Nanobody design against the MobB domain-containing protein from Clostridia

A leucine one place from the end of the chain marks this site on the target, a molybdopterin-guanine dinucleotide biosynthesis protein B (MobB) domain-containing protein from Clostridia. All structures and outcomes here are computed, and none is measured.

Target sequence: MNKTQKPVICVVGKSKVGKTSFLEKLILELKQRHYRVGTIKHYHGEFEIDRPGKDTWRHAYAGADAVVISTPKKAALIKKLDQELPVDQIIPLLGEVDLVLAEGYKKEDYAQIEVCHPDITKLPSSNKLLVRVYCIPQNGSKPAFRTEDIQKIANLIEEKFLLS

Starting nanobody: QVQLQESGGGLVQAGGSLRLSCAASGTLFSNNVMGWYRQAPGKERELVAGINNVLRTKYADSVKGRFTISRDNAKNTVYLQMNSLKPEDTAVYYCAVRIWVGGGINSAKYYWGQGTQVTVSS

Backbone model:
């Protein structure tokens, strides 16, 4: 079934160039424009998002294969998997959003924003690349990004995916 | 899968106004763009105006200030109010809906109406 009825844009780049910091600012800008934004983080290692000792953590620790916590305003699902879900099966889990921003998935056939360190030249010469954005490095702190760059990228996303 | 029903074209004198309407039926999904394109004889089809589901708009430079696009999300209907019409606006006007059928770079799909003629006489 076709479950990807919205544009997907991947944010790619090397470790510590500030992909997450960039995404935070881009999400804020798109929310100010009234878009509903979904996100996916592609992570290669093990993770734990639930807190040890919480009821749902204890259910999973006891062997539950899937756990849901549901509240009037939020829900979360954690499933144990035998194999990684394809991204096109993950996107529908986000529900009704106008676009999806994925951190990672550089090998997937989606449009890409590449976050770059200003000292490094990289040319992954491909028709998937929308734009490169260069971080502003900061000693001992997360890299920064210019507000103007965030706004220009949001404008480009609108022009290419949300208005035409 | 999406069907478009256009109305409102016709003959009008320069300086006059027309209002185009286009009702969409079928599955649009929440993240769609509705709009109007036009094609004059011997020219390529060009975007006139577009509007998305959160009501952000885009206009061709040649129509800014004269044309206004709007939509009624409850009726899945898009409107183009055309004021201060010029002979250069003479064209077949096509309603379009763009949806995404996948998430990839080439995953947009366009549905087109049959077109409605707008003729602006001097």
């Amino acid at each position: 079934m076709n479950k990807t009825q919205k544009p997907v844009i991947c944010v790619v780049g090397k470790s510590k160039v500030g992909k997450t910091s960039f995404l935070e600012k881009l999400i804020l800008e798109l929310k100010q424009r009234h878009y509903r934004v979904g996100t996916i983080k592609h992570y290669h290692g093990e993770f734990e998002i639930d807190r040890p000792g919480k009821d749902t953590w204890r259910h999973a620790y006891a062997g539950a294969d899937a756990v849901v916590i549901s509240t009037p305003k939020k829900a979360a699902l954690i499933k144990k998997l035998d194999q990684e879900l394809p991204v096109d099966q993950i996107i529908p889990l986000l529900g009704e959003v106008d676009l999806v921003l994925a951190e990672g998935y550089k090998k997937e056939d989606y449009a890409q924003i590449e976050v770059c360190h200003p000292d490094i030249t990289k040319l992954p010469s491909s028709n998937k690349l929308l734009v490169r954005v260069y971080c502003i490095p900061q000693n001992g702190s997360k890299p920064a990004f210019r507000t103007e760059d965030i706004q220009k990228i949001a404008n480009l996303i609108e022009e290419k995916f949300l208005l035409s | 899968q999406v069907q478009l029903q256009e109305s409102g074209g016709g003959l009008v004198q320069a300086g006059g106004s027309l209002r185009l309407s286009c009702a969409a039926s079928g599955t649009l999904f929440s993240n769609n763009v509705m709009g109007w394109y036009r094609q004059a004889p011997g020219k390529e089809r060009e975007l006139v105006a577009g509007i998305n589901n959160v009501l952000r708009t885009k206009y061709a430079d040649s129509v800014k200030g004269r044309f206004t696009i709007s939509r009624d999300n409850a009726k899945n209907t898009v409107y183009l109010q055309m004021n201060s019409l010029k002979p250069e606006d003479t064209a077949v006007y096509y309603c379009a809906v763009r949806i995404w059928v996948g998430g990839g770079i080439n995953s947009a799909k366009y549905y087109w109406g049959q077109g409605t003629q707008v003729t602006v006489s001097s």

Numbering is sequential along each chain, with no antibody scheme applied. The starting design is the first lead, and each design modifies the current lead.

Design 1. Ser30Leu gives a loss in predicted binding relative to the current lead. In CDR1, the serine hydrogen-bonds to target Arg36, whereas the leucine rests against target Glu96, and binder Asn31 stops packing on target Asp98. In this background, the new packing apparently does not repay what is lost.

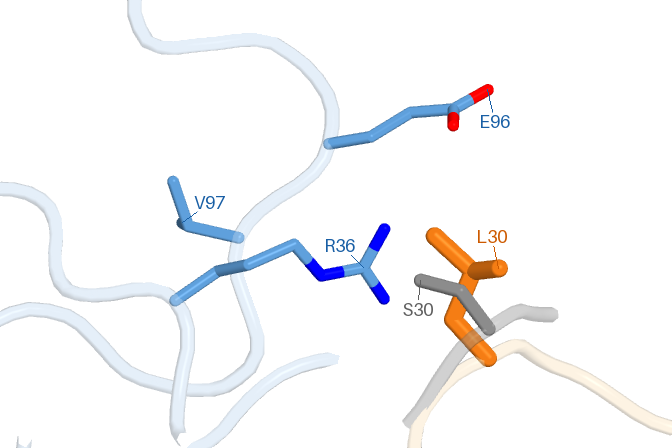
Ser30Leu beside target Arg36, Glu96 and Val97, with the old side chain gray, the new one orange and the target's residues blue. In every panel, a dashed line is a polar contact in that particular model; a bond that most other predictions lack is treated as absent in the text.

Design 2. The affinity predicted for Arg56Ser trails that of the current lead by a wide margin. This CDR2 arginine lies against target Arg33, Tyr35 and Glu158, forming a salt bridge with the glutamate. Serine has neither the reach nor the charge for that, which may explain why no reliable pose emerges.

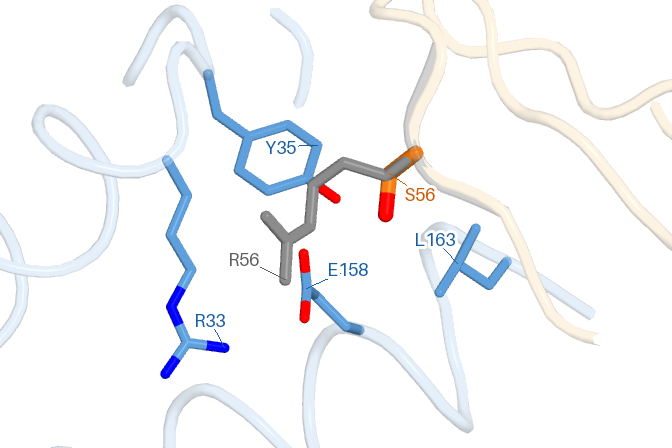
Arg56Ser laid onto the earlier pose, near target Arg33, Tyr35 and Glu158.

Design 3. Once Arg98Asn is made, the binder is expected to grip the target far more loosely. The CDR3 arginine hydrogen-bonds to the backbone of target Phe161 and Ser164. Asparagine is probably too short to do the same, and the complex cannot be modelled with confidence.

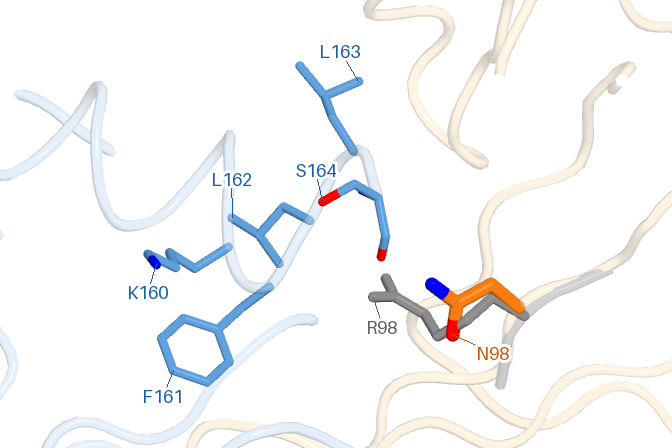
Arg98Asn laid onto the earlier pose, beside target Lys160 through Ser164.

Design 4. With Arg56Lys, the modelled complex seems more tightly bound. Lysine gives up the arginine's packing but keeps the salt bridge to target Glu158, while binder Arg98 now packs on target Ser164. The like charge of target Arg33 remains close, and a slimmer cation may fit more easily beside it. This design becomes the current lead.

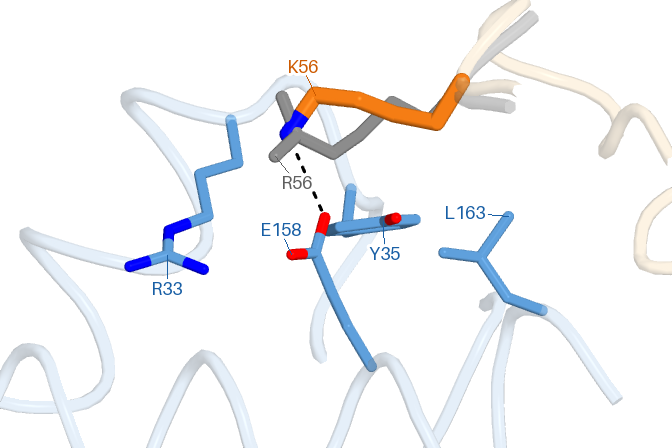
Arg56Lys near target Arg33, Tyr35 and Glu158.

Design 5. If Ser30Thr + Val54Phe + Tyr110Trp is introduced, the predicted verdict is severe impairment. In the lead, binder Ser30 hydrogen-bonds to target Arg36 and Glu96, Val54 in CDR2 sits against target His34 and Tyr35, and Tyr110 in CDR3 grazes target Ser164. All the replacements add bulk, but with no trustworthy pose, none can be singled out.

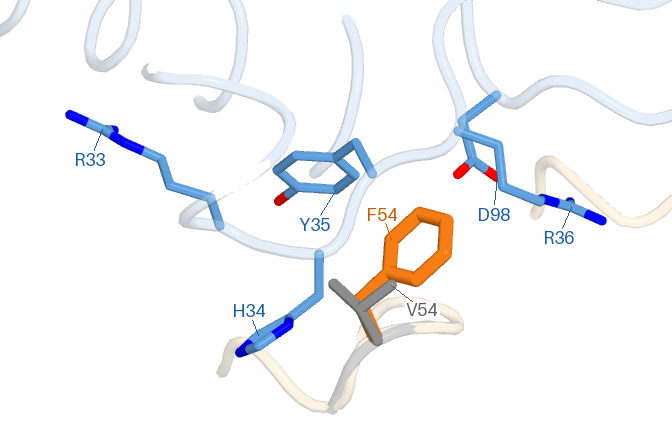
Val54Phe laid onto the earlier pose, near target His34, Tyr35 and Arg36.

Design 6. Carrying Tyr110Ile, the binder is greatly impaired in predicted binding. The tyrosine only brushes target Ser164, and the isoleucine makes no lasting contact. Elsewhere in CDR3, Gly102 loses its backbone hydrogen bond to target Thr4, and Ile105 leaves target Ala111. Position 110 may therefore help shape the loop.

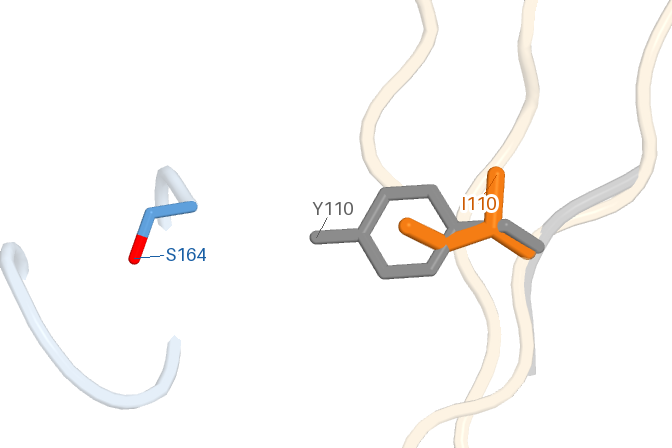
Tyr110Ile near target Ser164.

Design 7. Asn52Ser gives a large loss in predicted binding and no dependable pose. This CDR2 asparagine hydrogen-bonds to target Tyr35 and the backbone of Leu162, and it packs against Leu163. A short hydroxyl side chain probably cannot bridge these partners as the amide does.

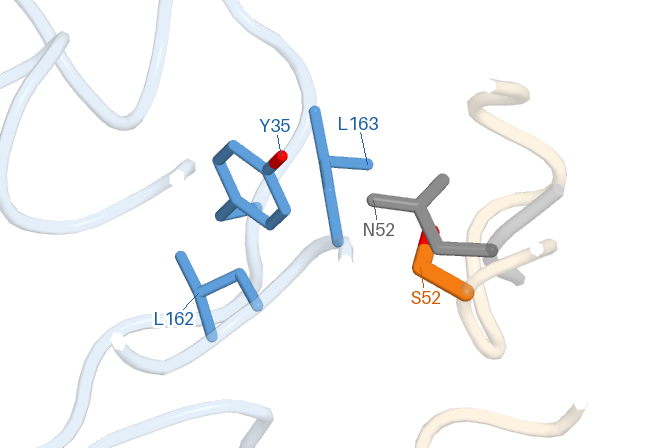
Asn52Ser among target Tyr35, Leu162 and Leu163.

Design 8. The affinity computed for Lys58Asp falls far below that of the current lead, and the placement becomes uncertain. The CDR2 lysine lies along target Leu163 and hydrogen-bonds to its backbone. Aspartate is shorter and cannot donate that bond, a likely reason for the drop.

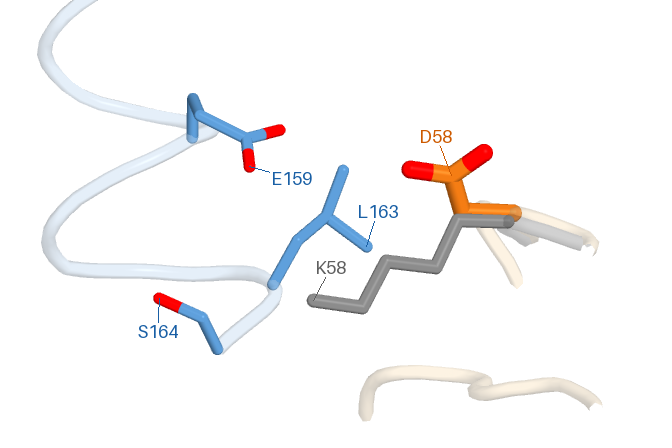
Lys58Asp laid onto the earlier pose, near target Glu159, Leu163 and Ser164.

Design 9. Once Gly104Asp is made, the predicted grip is much looser. The CDR3 glycine lightly touches target Asp109 and Tyr110, whereas the aspartate meets target Tyr134 in a different pose. Crowding, or repulsion from target Asp109, may disfavor the original arrangement.

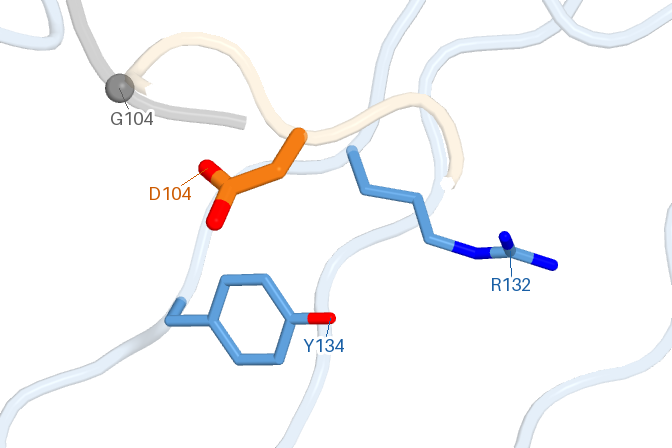
Gly104Asp near target Arg132 and Tyr134, with the old binder laid onto the new pose.

Design 10. With Val54Tyr + Gly102Ser + Gly103Asp, the modelled complex seems far more loosely bound and has no settled pose. The valine had packed on target His34 and Tyr35, while the CDR3 glycines made backbone hydrogen bonds to target Thr4 and Val8, respectively. Extra bulk or charge could disturb either patch, and the effects cannot be separated.

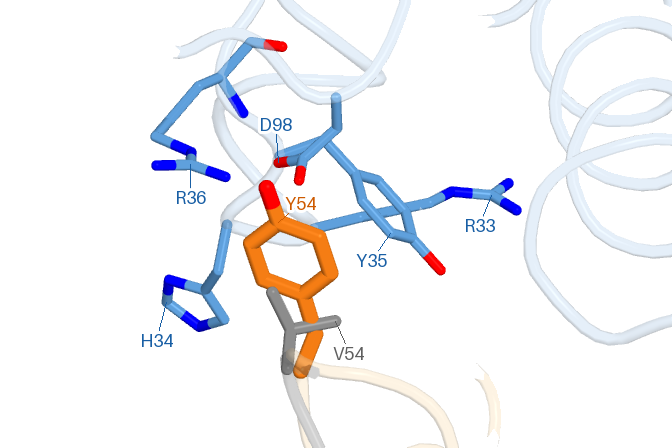
Val54Tyr laid onto the earlier pose, near target His34, Tyr35 and Arg36.

Design 11. If Lys56His + Val101Glu + Ile105Met is introduced, the forecast is a large impairment, without a credible pose. Histidine, shorter and mostly neutral, is a poor substitute in the salt bridge to target Glu158. In CDR3, however, the changes also replace Val101, which skims target Lys3 and Thr4, and Ile105, which packs on target Ala111 and Phe161, so the cause stays open.

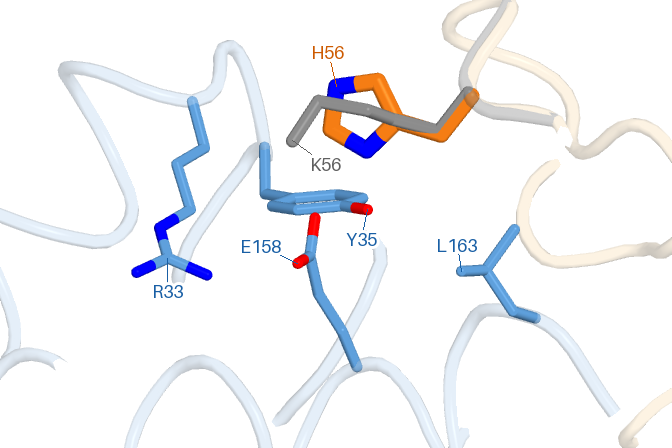
Lys56His laid onto the earlier pose, near target Arg33, Tyr35 and Glu158.

Design 12. Carrying Val33Thr + Gly103Tyr + Ile105Val, the binder is predicted to bind much more weakly and cannot be placed reliably. Threonine adds polarity to CDR1 against target Leu163, tyrosine adds a ring at the backbone pairing with target Val8, and valine shortens the side chain facing target Ala111 and Phe161. Any of these could contribute.

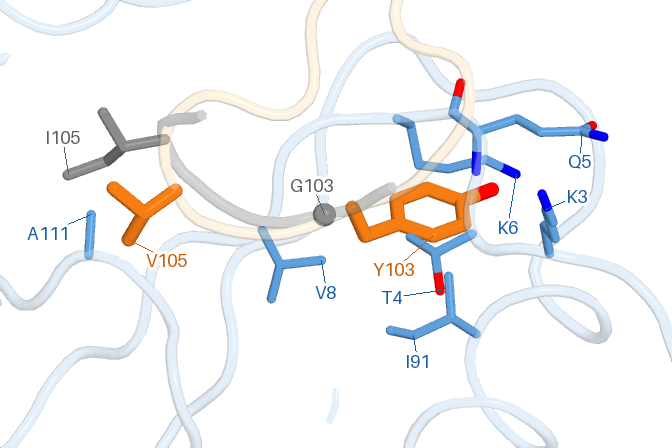
Gly103Tyr and Ile105Val laid onto the earlier pose, near target Lys6, Val8, Ile91 and Ala111.

Design 13. Phe29Ser + Ser30Leu + Gly103Asn gives a gain in predicted binding. Asn103 keeps the glycine's backbone bond to target Val8, adds hydrogen bonds to Gln5 and the Lys6 backbone, and packs on Val8 and Ile91. In CDR1, position 29 goes from packing on target Gln5 to grazing Lys3 and Gln5, and Leu30 trades the serine's hydrogen bonds for packing on target Glu96 and Val97. Binder Lys56 gains packing on target Glu158, while Arg98 loses its packing on Ser164 and Gly102 its bond to Thr4. The asparagine is a plausible source of the gain, since Ser30Leu alone fared worse, but no design isolates it. All three changes enter the current lead.

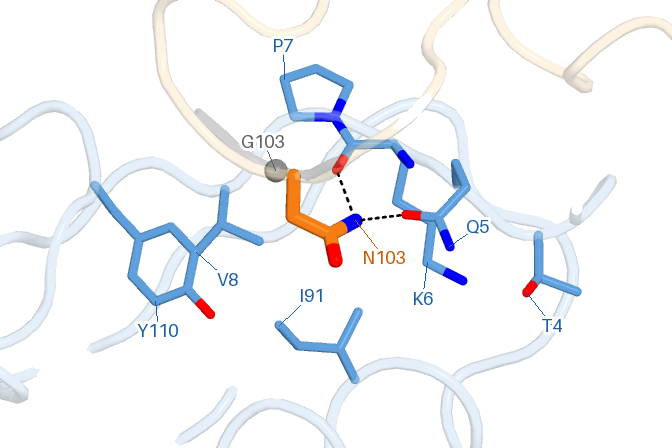
Gly103Asn among target Gln5, Lys6, Val8 and Ile91.

Design 14. The affinity expected with Val33Tyr is far below that of the current lead. The ring keeps the valine's contact with target Leu163 and reaches Ser164, but the pose shifts. Binder Asn103 loses its bonds to the target backbone at Lys6 and Val8, and Lys56 stops packing on target Glu158. The ring seems too large for this spot.

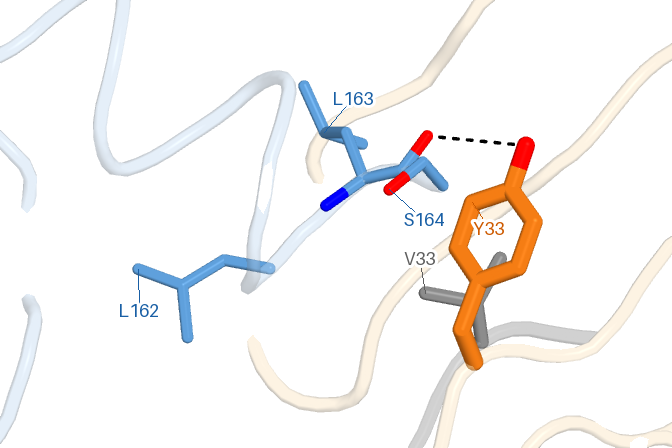
Val33Tyr beside target Leu162, Leu163 and Ser164.

Design 15. Once Lys58His is made, the binder is predicted to hold the target far more loosely, with no clear pose. As with aspartate, the side chain probably lacks lysine's reach for lying along target Leu163 and bonding to its backbone.

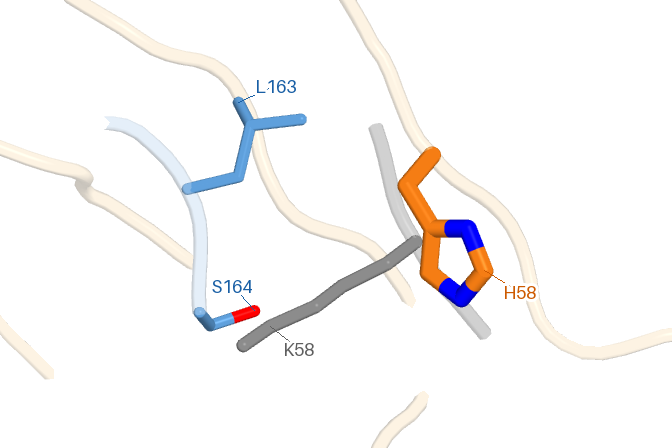
Lys58His laid onto the earlier pose, beside target Leu163 and Ser164.

Design 16. With Tyr110His, the computed complex seems more tightly bound. The tyrosine, which in this lead hydrogen-bonds to the backbone of target Ser164, gives way to a histidine that only grazes that residue. Binder Leu30 adds packing on target Asp98. These contacts do not readily explain the gain, though a modest ring may support CDR3 where isoleucine does not. This becomes the current lead.

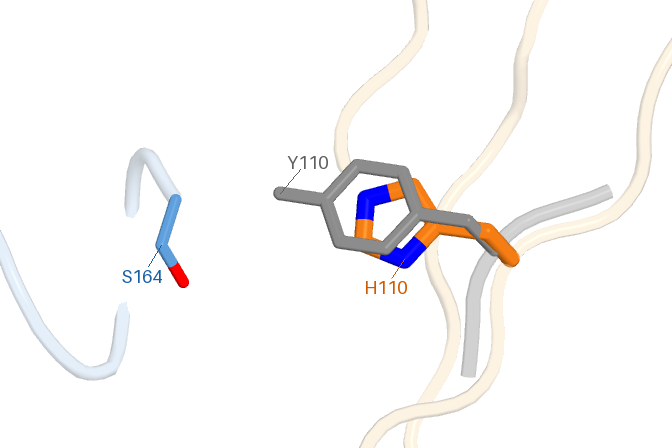
Tyr110His near target Ser164.

Design 17. If Val33Ile + Arg98Tyr + Gly104Thr is introduced, predicted binding is sharply impaired and no firm pose is found. The changes remove the arginine that bonds to the backbone of target Phe161 and Ser164, and add bulk beside target Leu163 and near target Asp109 and Tyr110. Each position is sensitive when changed alone, so the blame cannot be assigned.

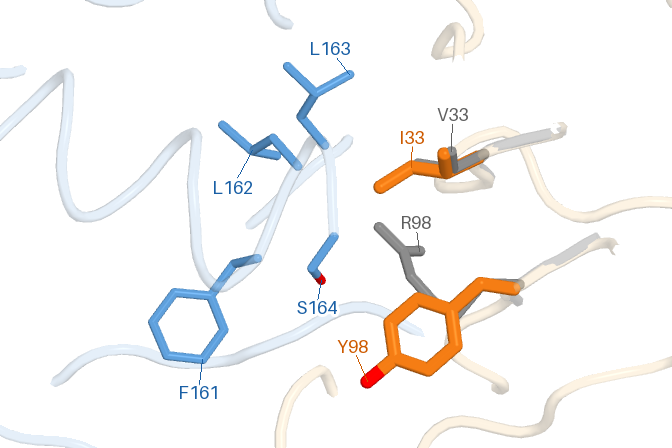
Arg98Tyr and Val33Ile laid onto the earlier pose, beside target Phe161 through Ser164.

The best overall is design 16, which carries Phe29Ser + Ser30Leu + Arg56Lys + Gly103Asn + Tyr110His. It is predicted to bind far better than the start, with a confidently modelled interface.

Final nanobody: QVQLQESGGGLVQAGGSLRLSCAASGTLSLNNVMGWYRQAPGKERELVAGINNVLKTKYADSVKGRFTISRDNAKNTVYLQMNSLKPEDTAVYYCAVRIWVGNGINSAKHYWGQGTQVTVSS

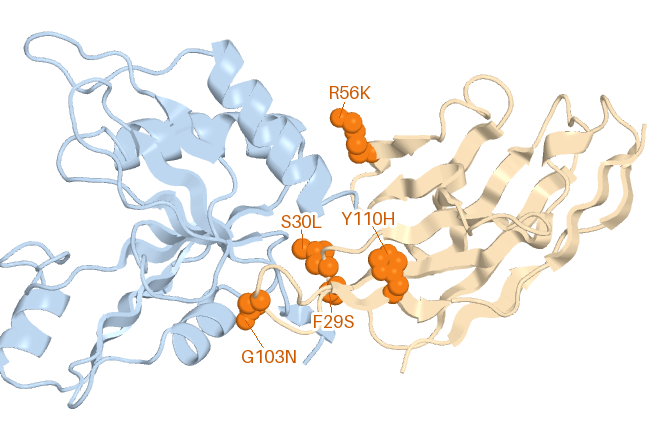
The whole final complex, with the target pale blue, the binder pale orange and the side chains that differ from the start as orange spheres.

The predictions favor a binder that holds the target's C-terminal residues, Phe161 to Ser164. Its long donors Arg98 and Lys58 reach the backbone there, the Asn52 amide links target Leu162 to Tyr35, and a compact Val33 rests on target Leu163. Target Glu158 calls for a long cation at binder position 56, with lysine preferred to arginine.

Toward the target's N-terminus, the favored design places binder Asn103 against Gln5, Lys6 and Val8, although its benefit is seen only alongside Ser29 and Leu30. Binder Trp100, never varied, and Ile105 pack on target Phe161. The models also prefer glycine at binder position 104 and histidine at 110. They disfavor shorter side chains at binder positions 52, 56, 58 and 98 if the reach to the target is lost, as well as a large ring at 33, an acid at 104 and isoleucine at 110.